# Nanobody substitutions at a helical face of a DnaA N-terminal domain

The surface covered by the starting nanobody is largely helical, with a patch of aromatic side chains bordered by acidic and basic ones. It belongs to a DnaA N-terminal domain-containing protein from Heyndrickxia. All structures and binding effects described here come from computation, and none from measurement.

Target sequence: MENDALWQEVMEELKLSIEPNALKTWFKHARIHRIDKSEMVIYATNEFAADWMRKHFLQDVKSAVKKVLPTIDKVKISYEENSQEQKGV

Starting nanobody sequence: QVQLVESGGGLVQAGGSLRLSCAASGSVSSLYYMGWYRQAPGKQRDFLAVINSSGSSFYADSVKGRFTISRDNAKNTAYLQMNSLKVEDTAVYYCAADERGDDSPAYWGQGTQVTVSS

Folding the sequences together gives this model.
């Protein structure tokens, strides 16, 4: 439960740097998978979303995470291997 | 070196449809993502849709259900089928393409105007 609260705080910070349409699109199902000492692992919706977020939003995510949990030195964006691939409606 | 050329823009009445094309040429074998963005005067460039070389796609919520992105890898061309067009869809539409990888450059087309009249 603490990770869900931390993730909501990170999302509030991301609203300050990522335009709303992009934030809703790419972070819709994003969550903290685990925190190990100074590393946070974030799961995206699927592999496509994880790759896109690493390419386009990694610095925004690092900045937001650092503000919420300053002990984090490394952020990894990944996905759950069995997650469904997102498609248009 | 990659060049992107959009086509298919124009004037259409509200409720109508348009199909945009984006043809890629040059060193196209490295392209992984192709996508569409738009920009209305005085506004930020908005993401619309992106498709990877495997055919998986993502859409902005604002266009999901009305717009469909597709891709013909043999022709190195992406398409945006736009249905149920609204006056709010009036903008310059840009094609973009990316290689896979965090450090790869993005390529942009010149843009094509879409004007939706009531």
């Amino acid at each position: 439960m603490e990770n869900d609260a931390l993730w909501q705080e990170v999302m509030e910070e991301l609203k300050l740097s990522i335009e709303p349409n992009a934030l809703k699109t790419w972070f819709k199902h994003a969550r903290i998978h685990r925190i190990d000492k100074s590393e946070m692992v974030i799961y995206a919706t699927n592999e496509f979303a994880a790759d896109w977020m690493r390419k386009h939003f990694l610095q925004d995510v690092k900045s937001a995470v650092k503000k919420v949990l300053p002990t984090i030195d490394k952020v990894k964006i990944s996905y759950e291997e069995n997650s469904q691939e997102q498609k248009g409606v | 070196q990659v060049q992107l050329v959009e086509s298919g823009g124009g004037l259409v009445q509200a409720g109508g449809s348009l199909r945009l094309s984006c043809a890629a040429s040059g060193s196209v074998s490295s392209l992984y993502y192709m996508g569409w963005y738009r920009q209305a005067p005085g506004k930020q460039r908005d993401f619309l849709a992106v498709i990877n070389s495997s055919g998986s796609s993502f859409y902005a919520d604002s266009v999901k259900g009305r717009f469909t992105i597709s891709r013909d890898n043999a022709k190195n061309t992406a398409y945006l089928q736009m249905n149920s067009l609204k006056v709010e869809d009036t903008a310059v539409y840009y094609c973009a393409a990316d290689e896979r990888g965090d450090d790869s450059p993005a390529y942009w087309g010149q843009g094509t105007q879409v004007t939706v009249s009531s």

Numbering is sequential along each chain and follows no antibody scheme. The target's Trp26, Phe48 and Trp52 form the aromatic patch, which the binder meets with Tyr33 of CDR1, several CDR2 residues and framework Phe47. The binder's CDR3 loop lies against the target's Glu47, Lys55 and His56. Each step makes one or more substitutions in the baseline, the best binder so far, and is judged against it.

## 1. Tyr33→Val

With Tyr33→Val in CDR1, the binder is less likely to bind, by the model. The tyrosine rests against the target's Phe48 and Trp52 and hydrogen-bonds to its Asp51, whereas the variant has no reliable predicted placement. Valine is shorter and has neither ring nor hydroxyl, so it probably cannot serve either role. The baseline keeps tyrosine.

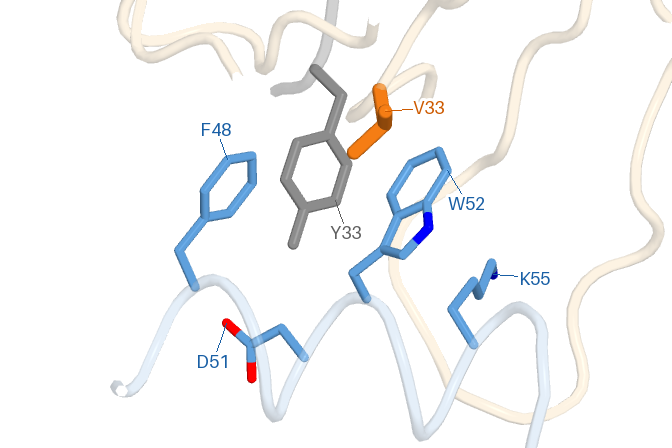
Tyr33→Val near the target's Phe48, Asp51, Trp52 and Lys55, with the old side chain gray, the new one orange and target residues blue. Each close-up shows one of several predicted models, with close polar atoms joined by dashes; the text goes by what most predictions agree on, which may be fewer bonds.

## 2. Val50→Ile

The CDR2 substitution Val50→Ile underperforms in silico and is dropped. Valine touches all three aromatics of the target patch, Trp26, Phe48 and Trp52. Isoleucine is similarly hydrophobic and only one carbon larger, yet the complex becomes uncertain, which suggests a site sensitive to exact shape.

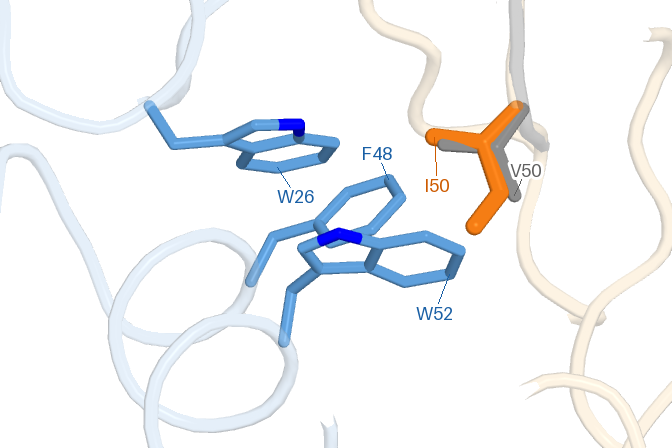
Val50→Ile among the target's Trp26, Phe48 and Trp52, with the variant laid onto the earlier pose.

## 3. Arg100→Phe

In CDR3, Arg100→Phe is inferior by the score. Arginine forms a salt bridge with the target's Glu47, which an uncharged ring cannot reproduce, and no dependable pose emerges for the variant. Losing that charge pair may be costly in this version of the loop. Arginine stays.

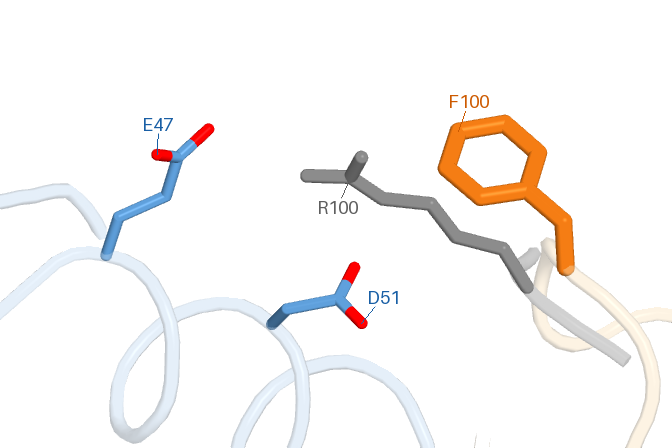
Arg100→Phe beside the target's Glu47 and Asp51, with the variant superimposed on the earlier pose.

## 4. Ser56→Tyr

Ser56→Tyr in CDR2 leaves the design less likely to bind, by the model, and is rejected. The small serine lies against the target's Phe48. A tyrosine could in principle stack on that ring, but the model cannot place the variant with confidence, perhaps because the added bulk does not fit.

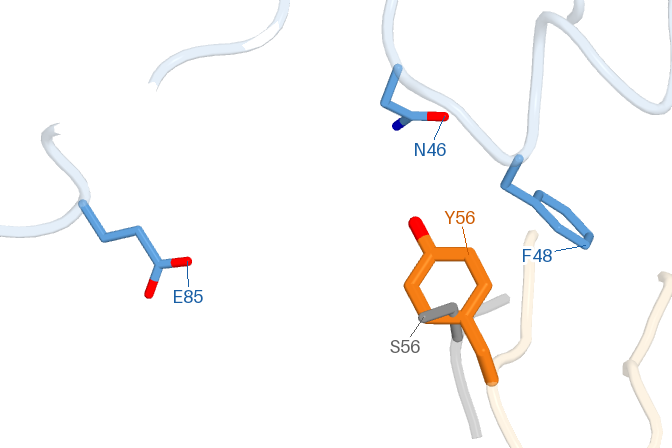
Ser56→Tyr with the target's Asn46, Phe48 and Glu85.

## 5. Asn52→Thr

Also in CDR2, Asn52→Thr underperforms in silico. The binder's asparagine is another contact for the target's Phe48, and with threonine the binding geometry is unresolved. Branching close to the backbone may disturb the loop, although the contacts establish no cause. The starting design remains the baseline.

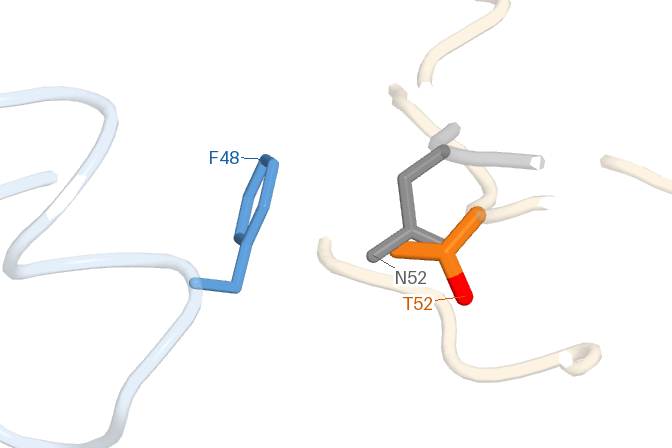
Asn52→Thr next to the target's Phe48.

## 6. Gly101→Glu

Gly101→Glu in CDR3 is far superior by the score and becomes the baseline. Both residues hydrogen-bond through their backbone to the target's Lys55. Elsewhere, binder Tyr33 gains contact with target His56, and binder Phe58 loses contact with target Asn46.

These small shifts do not account for so large a gain, and the glutamate forms no salt bridge. Replacing a flexible glycine may steady the loop, and a negative charge may suit the neighborhood of the lysine.

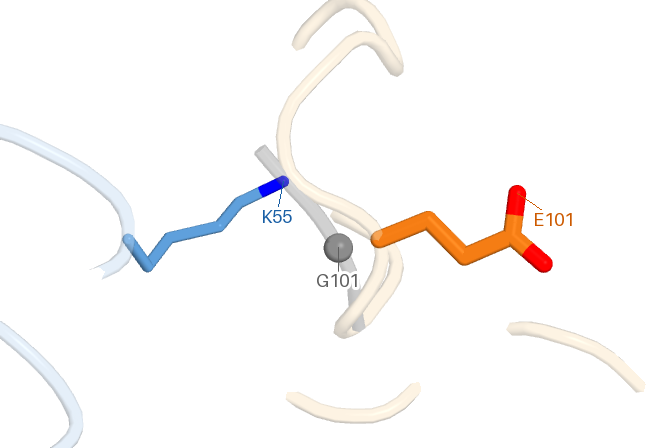
Gly101→Glu at the target's Lys55, with the old binder laid onto the new pose.

## 7. Phe58→Lys

The variant carrying Phe58→Lys in CDR2 is much less likely to bind, by the model. Phenylalanine covers the target's Thr25, Trp26, Phe48 and Ala49, while the lysine variant yields no trustworthy complex. A long, charged side chain is probably ill suited to this mostly nonpolar surface, where burial would strip its charge of water. The baseline is unchanged.

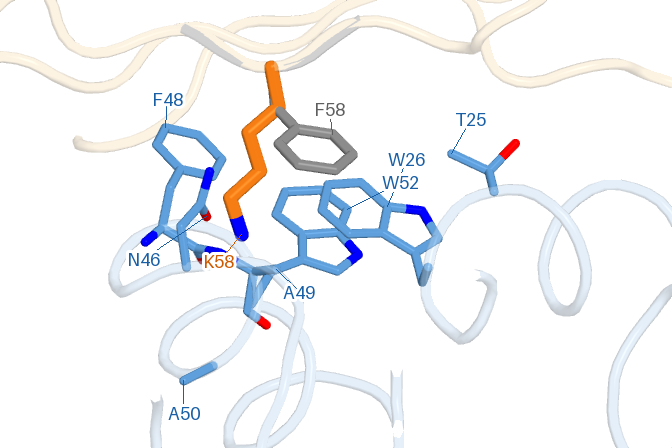
Phe58→Lys near the target's Thr25, Trp26, Phe48 and Ala49, with the variant overlaid on the earlier pose.

## 8. Val50→Pro

Val50→Pro underperforms by a wide margin in silico and is discarded. Valine's packing against the target's Trp26, Phe48 and Trp52 gives way to an uncertain pose. Proline constrains the backbone and lacks an amide hydrogen, so it may distort this strand of CDR2. Together with the isoleucine result, this suggests that nonpolar character alone is insufficient here.

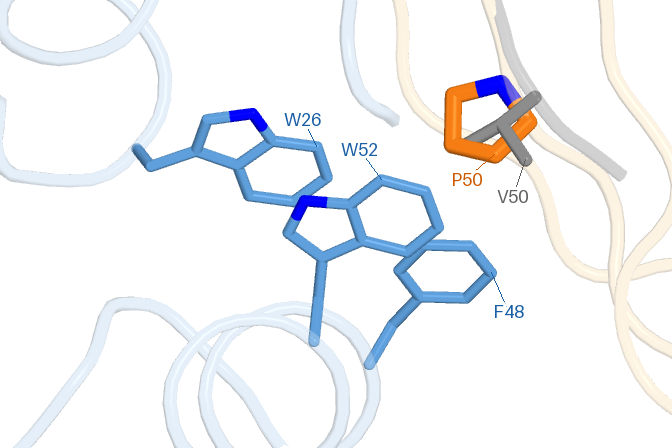
Val50→Pro facing the target's Trp26, Phe48 and Trp52.

## 9. Phe58→Ala

With Phe58→Ala, the design is much more likely to bind, by the model, and becomes the baseline. Of the ring's target partners, Thr25, Trp26, Phe48 and Ala49, alanine keeps Trp26, and it adds the target's terminal Val89. Binder Phe47 gains a backbone hydrogen bond to target Glu19 and packing against target Ala22, while binder Ser56 hydrogen-bonds to the backbone of target Lys87. The contacts of binder Tyr33 with target His56 and binder Val50 with target Phe48 disappear.

Removing the ring apparently lets the binder settle differently and admits the target's C-terminal tail. Lysine, being long and charged, would offer neither the same room nor a nonpolar surface.

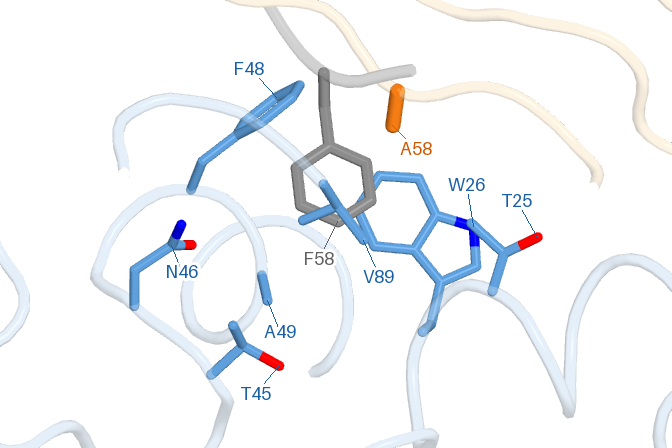
Phe58→Ala with the target's Thr25, Trp26, Phe48, Ala49 and Val89.

## 10. Arg100→Phe

Tried on the present baseline, Arg100→Phe is far inferior by the score. The arginine now pairs with the target's Asp51, and replacing it again leaves the complex poorly defined. Although its partner has changed, the salt bridge still appears to help anchor this form of CDR3. The substitution is not kept.

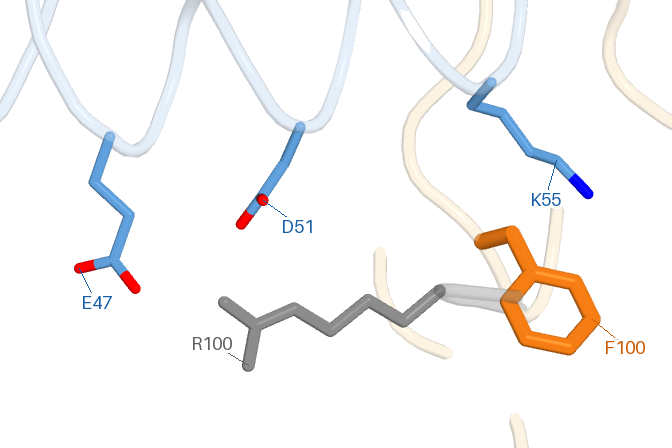
Arg100→Phe near the target's Glu47, Asp51 and Lys55, with the variant laid onto the earlier pose.

## 11. Tyr33→Asp

Tyr33→Asp strongly underperforms in silico and is rejected. Tyrosine touches the target's Phe48 and Trp52, but aspartate reaches only Trp52. Binder Asp98 gains a salt bridge with target Lys55, yet binder Glu101 and Ser104 lose their backbone hydrogen bonds to that lysine, and binder Arg100 loses its bridge to target Asp51. As with valine, the missing ring is the likely problem, here perhaps compounded by a negative charge near the target's Asp51.

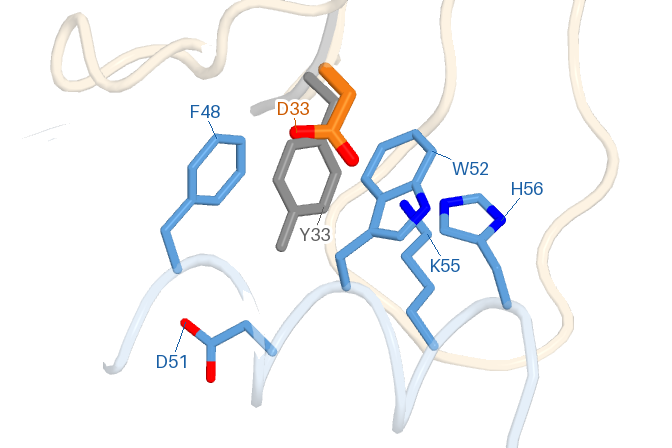
Tyr33→Asp with the target's Phe48, Asp51, Trp52, Lys55 and His56.

## 12. Pro105→Ile

Pro105→Ile in CDR3 makes the design less likely to bind, by the model. Neither residue contacts the target consistently. Binder Tyr33 picks up target Lys55, while binder Ser56 loses its hydrogen bond to the backbone of target Lys87. The effect seems indirect, possibly because proline helps hold the loop's shape. Proline is retained.

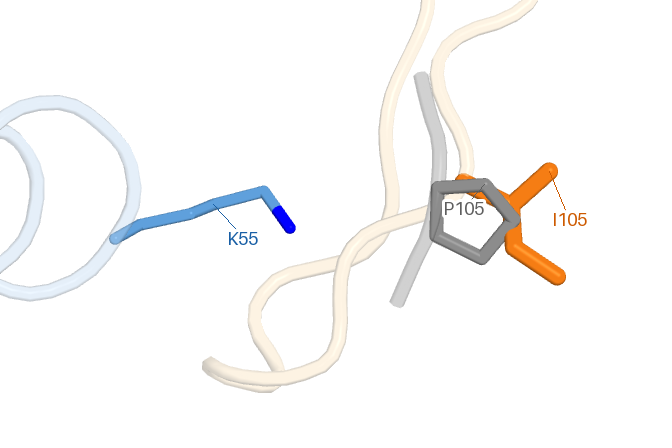
Pro105→Ile shown with the target's Lys55.

## 13. Asp98→Glu, Arg100→Phe and Ser104→Thr

Together, the CDR3 substitutions Asp98→Glu, Arg100→Phe and Ser104→Thr outperform the baseline in silico, and all three are carried forward. Glu98 preserves the aspartate's contact with target Lys55 and hydrogen bond to target His56, adding a salt bridge to the former and packing against the latter. Phe100 lies against target Asp51 in place of the arginine's salt bridge. Thr104 keeps a side-chain hydrogen bond to target Lys55 but loses the backbone one, and binder Asp102 now touches that lysine too.

Phenylalanine at position 100 is unfavorable alone on both earlier baselines, so its effect appears to depend on its neighbors. The longer reach of Glu98 may supply an alternative anchor, but no single substitution can be credited.

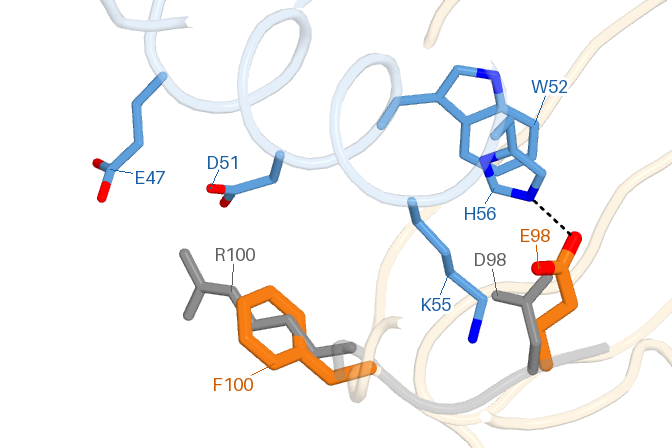
Asp98→Glu and Arg100→Phe with the target's Glu47, Asp51, Trp52, Lys55 and His56.

## 14. Ser57→Thr

Ser57→Thr in CDR2 is about level with the baseline by the score and is not adopted. Either residue makes a backbone-to-backbone hydrogen bond with the target's Val89. Because that bond does not use the side chain, an extra methyl group plausibly matters little.

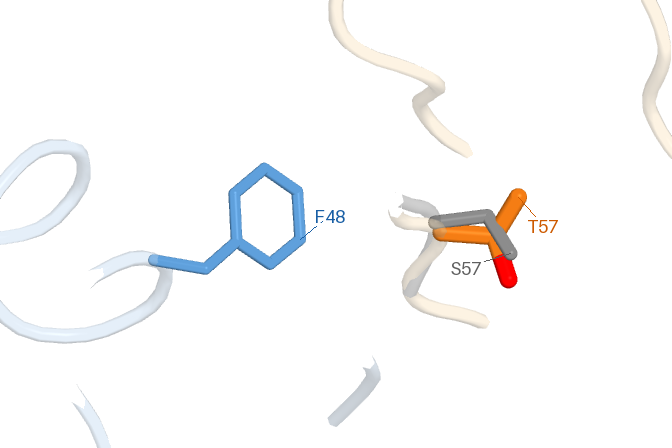
Ser57→Thr shown with the target's Phe48.

## 15. Val28→Thr, Ser57→Thr and Asp102→Glu

The combination of Val28→Thr, Ser57→Thr and Asp102→Glu is about as likely to bind as the baseline, by the model. Binder position 28, in CDR1, has no persistent target contact with either residue, and Thr57 keeps the backbone bond to target Val89. In CDR3, Glu102 retains the aspartate's contact with target Lys55 and extends to target Arg54, forming a salt bridge. Binder Tyr33 also gains target Lys55. These additions bring no net benefit, and the baseline stands.

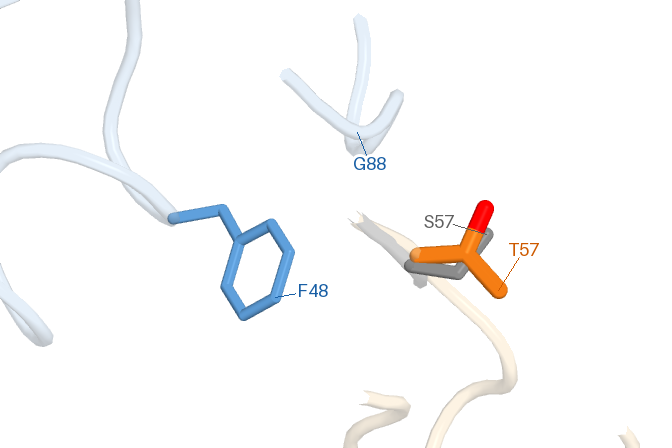
Ser57→Thr, from the combined variant, with the target's Phe48 and Gly88.

## 16. Asp102→Glu

On its own, Asp102→Glu roughly matches the baseline in silico. The longer side chain again touches target Arg54 as well as Lys55, this time without a salt bridge, and binder Thr104 gains a backbone hydrogen bond to the lysine. Either acidic residue seems to suit this basic edge of the target. Aspartate stays.

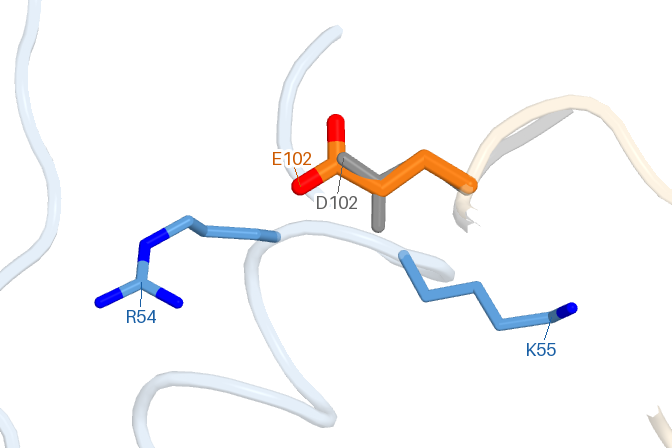
Asp102→Glu beside the target's Arg54 and Lys55.

## 17. Ser56→Asp, Tyr59→Phe and Phe100→Met

Ser56→Asp, Tyr59→Phe and Phe100→Met jointly leave the design essentially unchanged by the score, so the baseline holds. Binder Asp56 keeps the serine's contact with target Phe48 and adds target Lys87. Binder position 59, in CDR2, only grazes target Thr25 and Val89 with either ring. Met100 brushes target Asp51 and Lys55, where phenylalanine rests more fully on Asp51. These positions appear to allow some variation, although opposing effects could cancel.

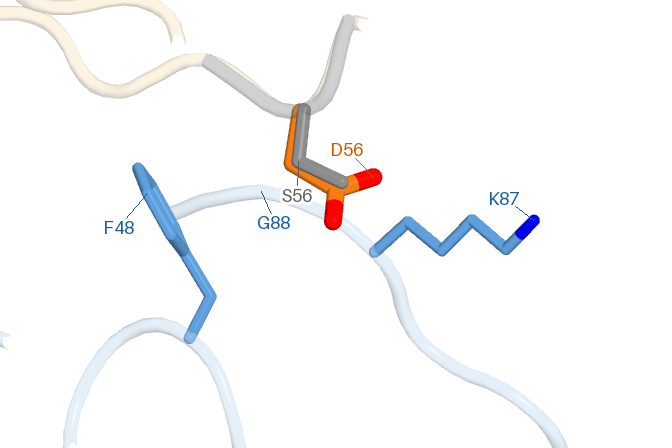
Ser56→Asp with the target's Phe48, Lys87 and Gly88.

## 18. Glu98→Trp, Glu101→Gly and Thr104→Ser

With Glu98→Trp, Glu101→Gly and Thr104→Ser, the binder is far less likely to bind, by the model, and the set is rejected. In the baseline all three CDR3 residues engage target Lys55, and Glu98 also holds target His56. The variant has no convincing pose. Tryptophan cannot form the salt bridge, and glycine reverses the favorable substitution of step 6. Both may contribute, but the three effects cannot be separated.

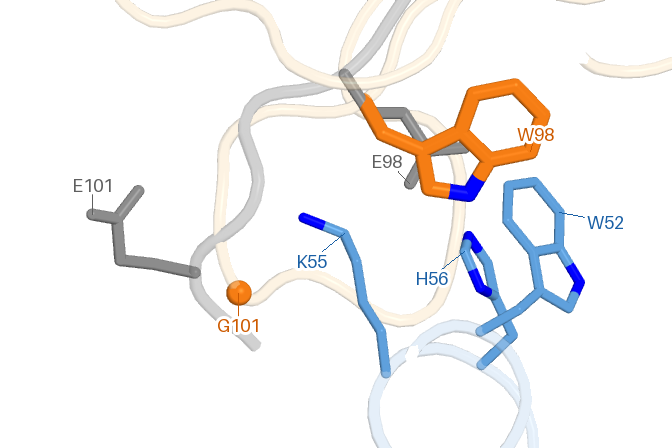
Glu98→Trp and Glu101→Gly near the target's Trp52, Lys55 and His56, with the variant laid onto the earlier pose.

## The resulting design and the target's preferences

The best design overall is that of step 13, which carries Phe58→Ala, Asp98→Glu, Arg100→Phe, Gly101→Glu and Ser104→Thr. It far outperforms the starting nanobody in silico, and its interface is predicted with confidence.

Final nanobody sequence: QVQLVESGGGLVQAGGSLRLSCAASGSVSSLYYMGWYRQAPGKQRDFLAVINSSGSSAYADSVKGRFTISRDNAKNTAYLQMNSLKVEDTAVYYCAAEEFEDDTPAYWGQGTQVTVSS

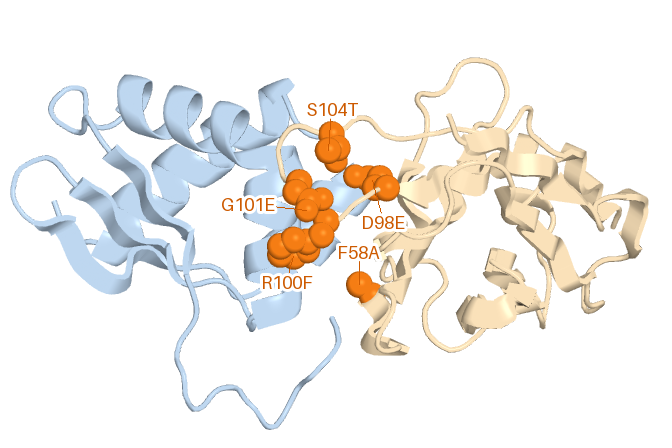
The whole final complex, with the target pale blue, the binder pale orange and side chains that differ from the start as orange spheres.

Over the target's Trp26, Phe48 and Trp52, the predictions favor a closely fitted binder surface, with the ring of Tyr33, the compact Val50, Asn52 and a small residue at position 56. At binder position 58 they favor alanine, which appears to leave room for the target's tail. Binder Phe47, never varied, extends the interface across target Glu19, Asn21, Ala22, Thr25 and Trp26.

Around the target's Lys55 and His56, the predictions favor an acidic, hydrogen-bonding CDR3, with glutamate at 98 and 101, either acid at 102, threonine at 104 as part of its combination, and proline retained at 105. Binder position 100 depends on context, accepting phenylalanine only alongside the substitutions at 98 and 104.

The computed results argue against removing the binder's ring at 33, reshaping Val50 or Asn52, placing a bulky aromatic at 56 or lysine at 58, and stripping the acidic residues from the loop that surrounds the target's Lys55.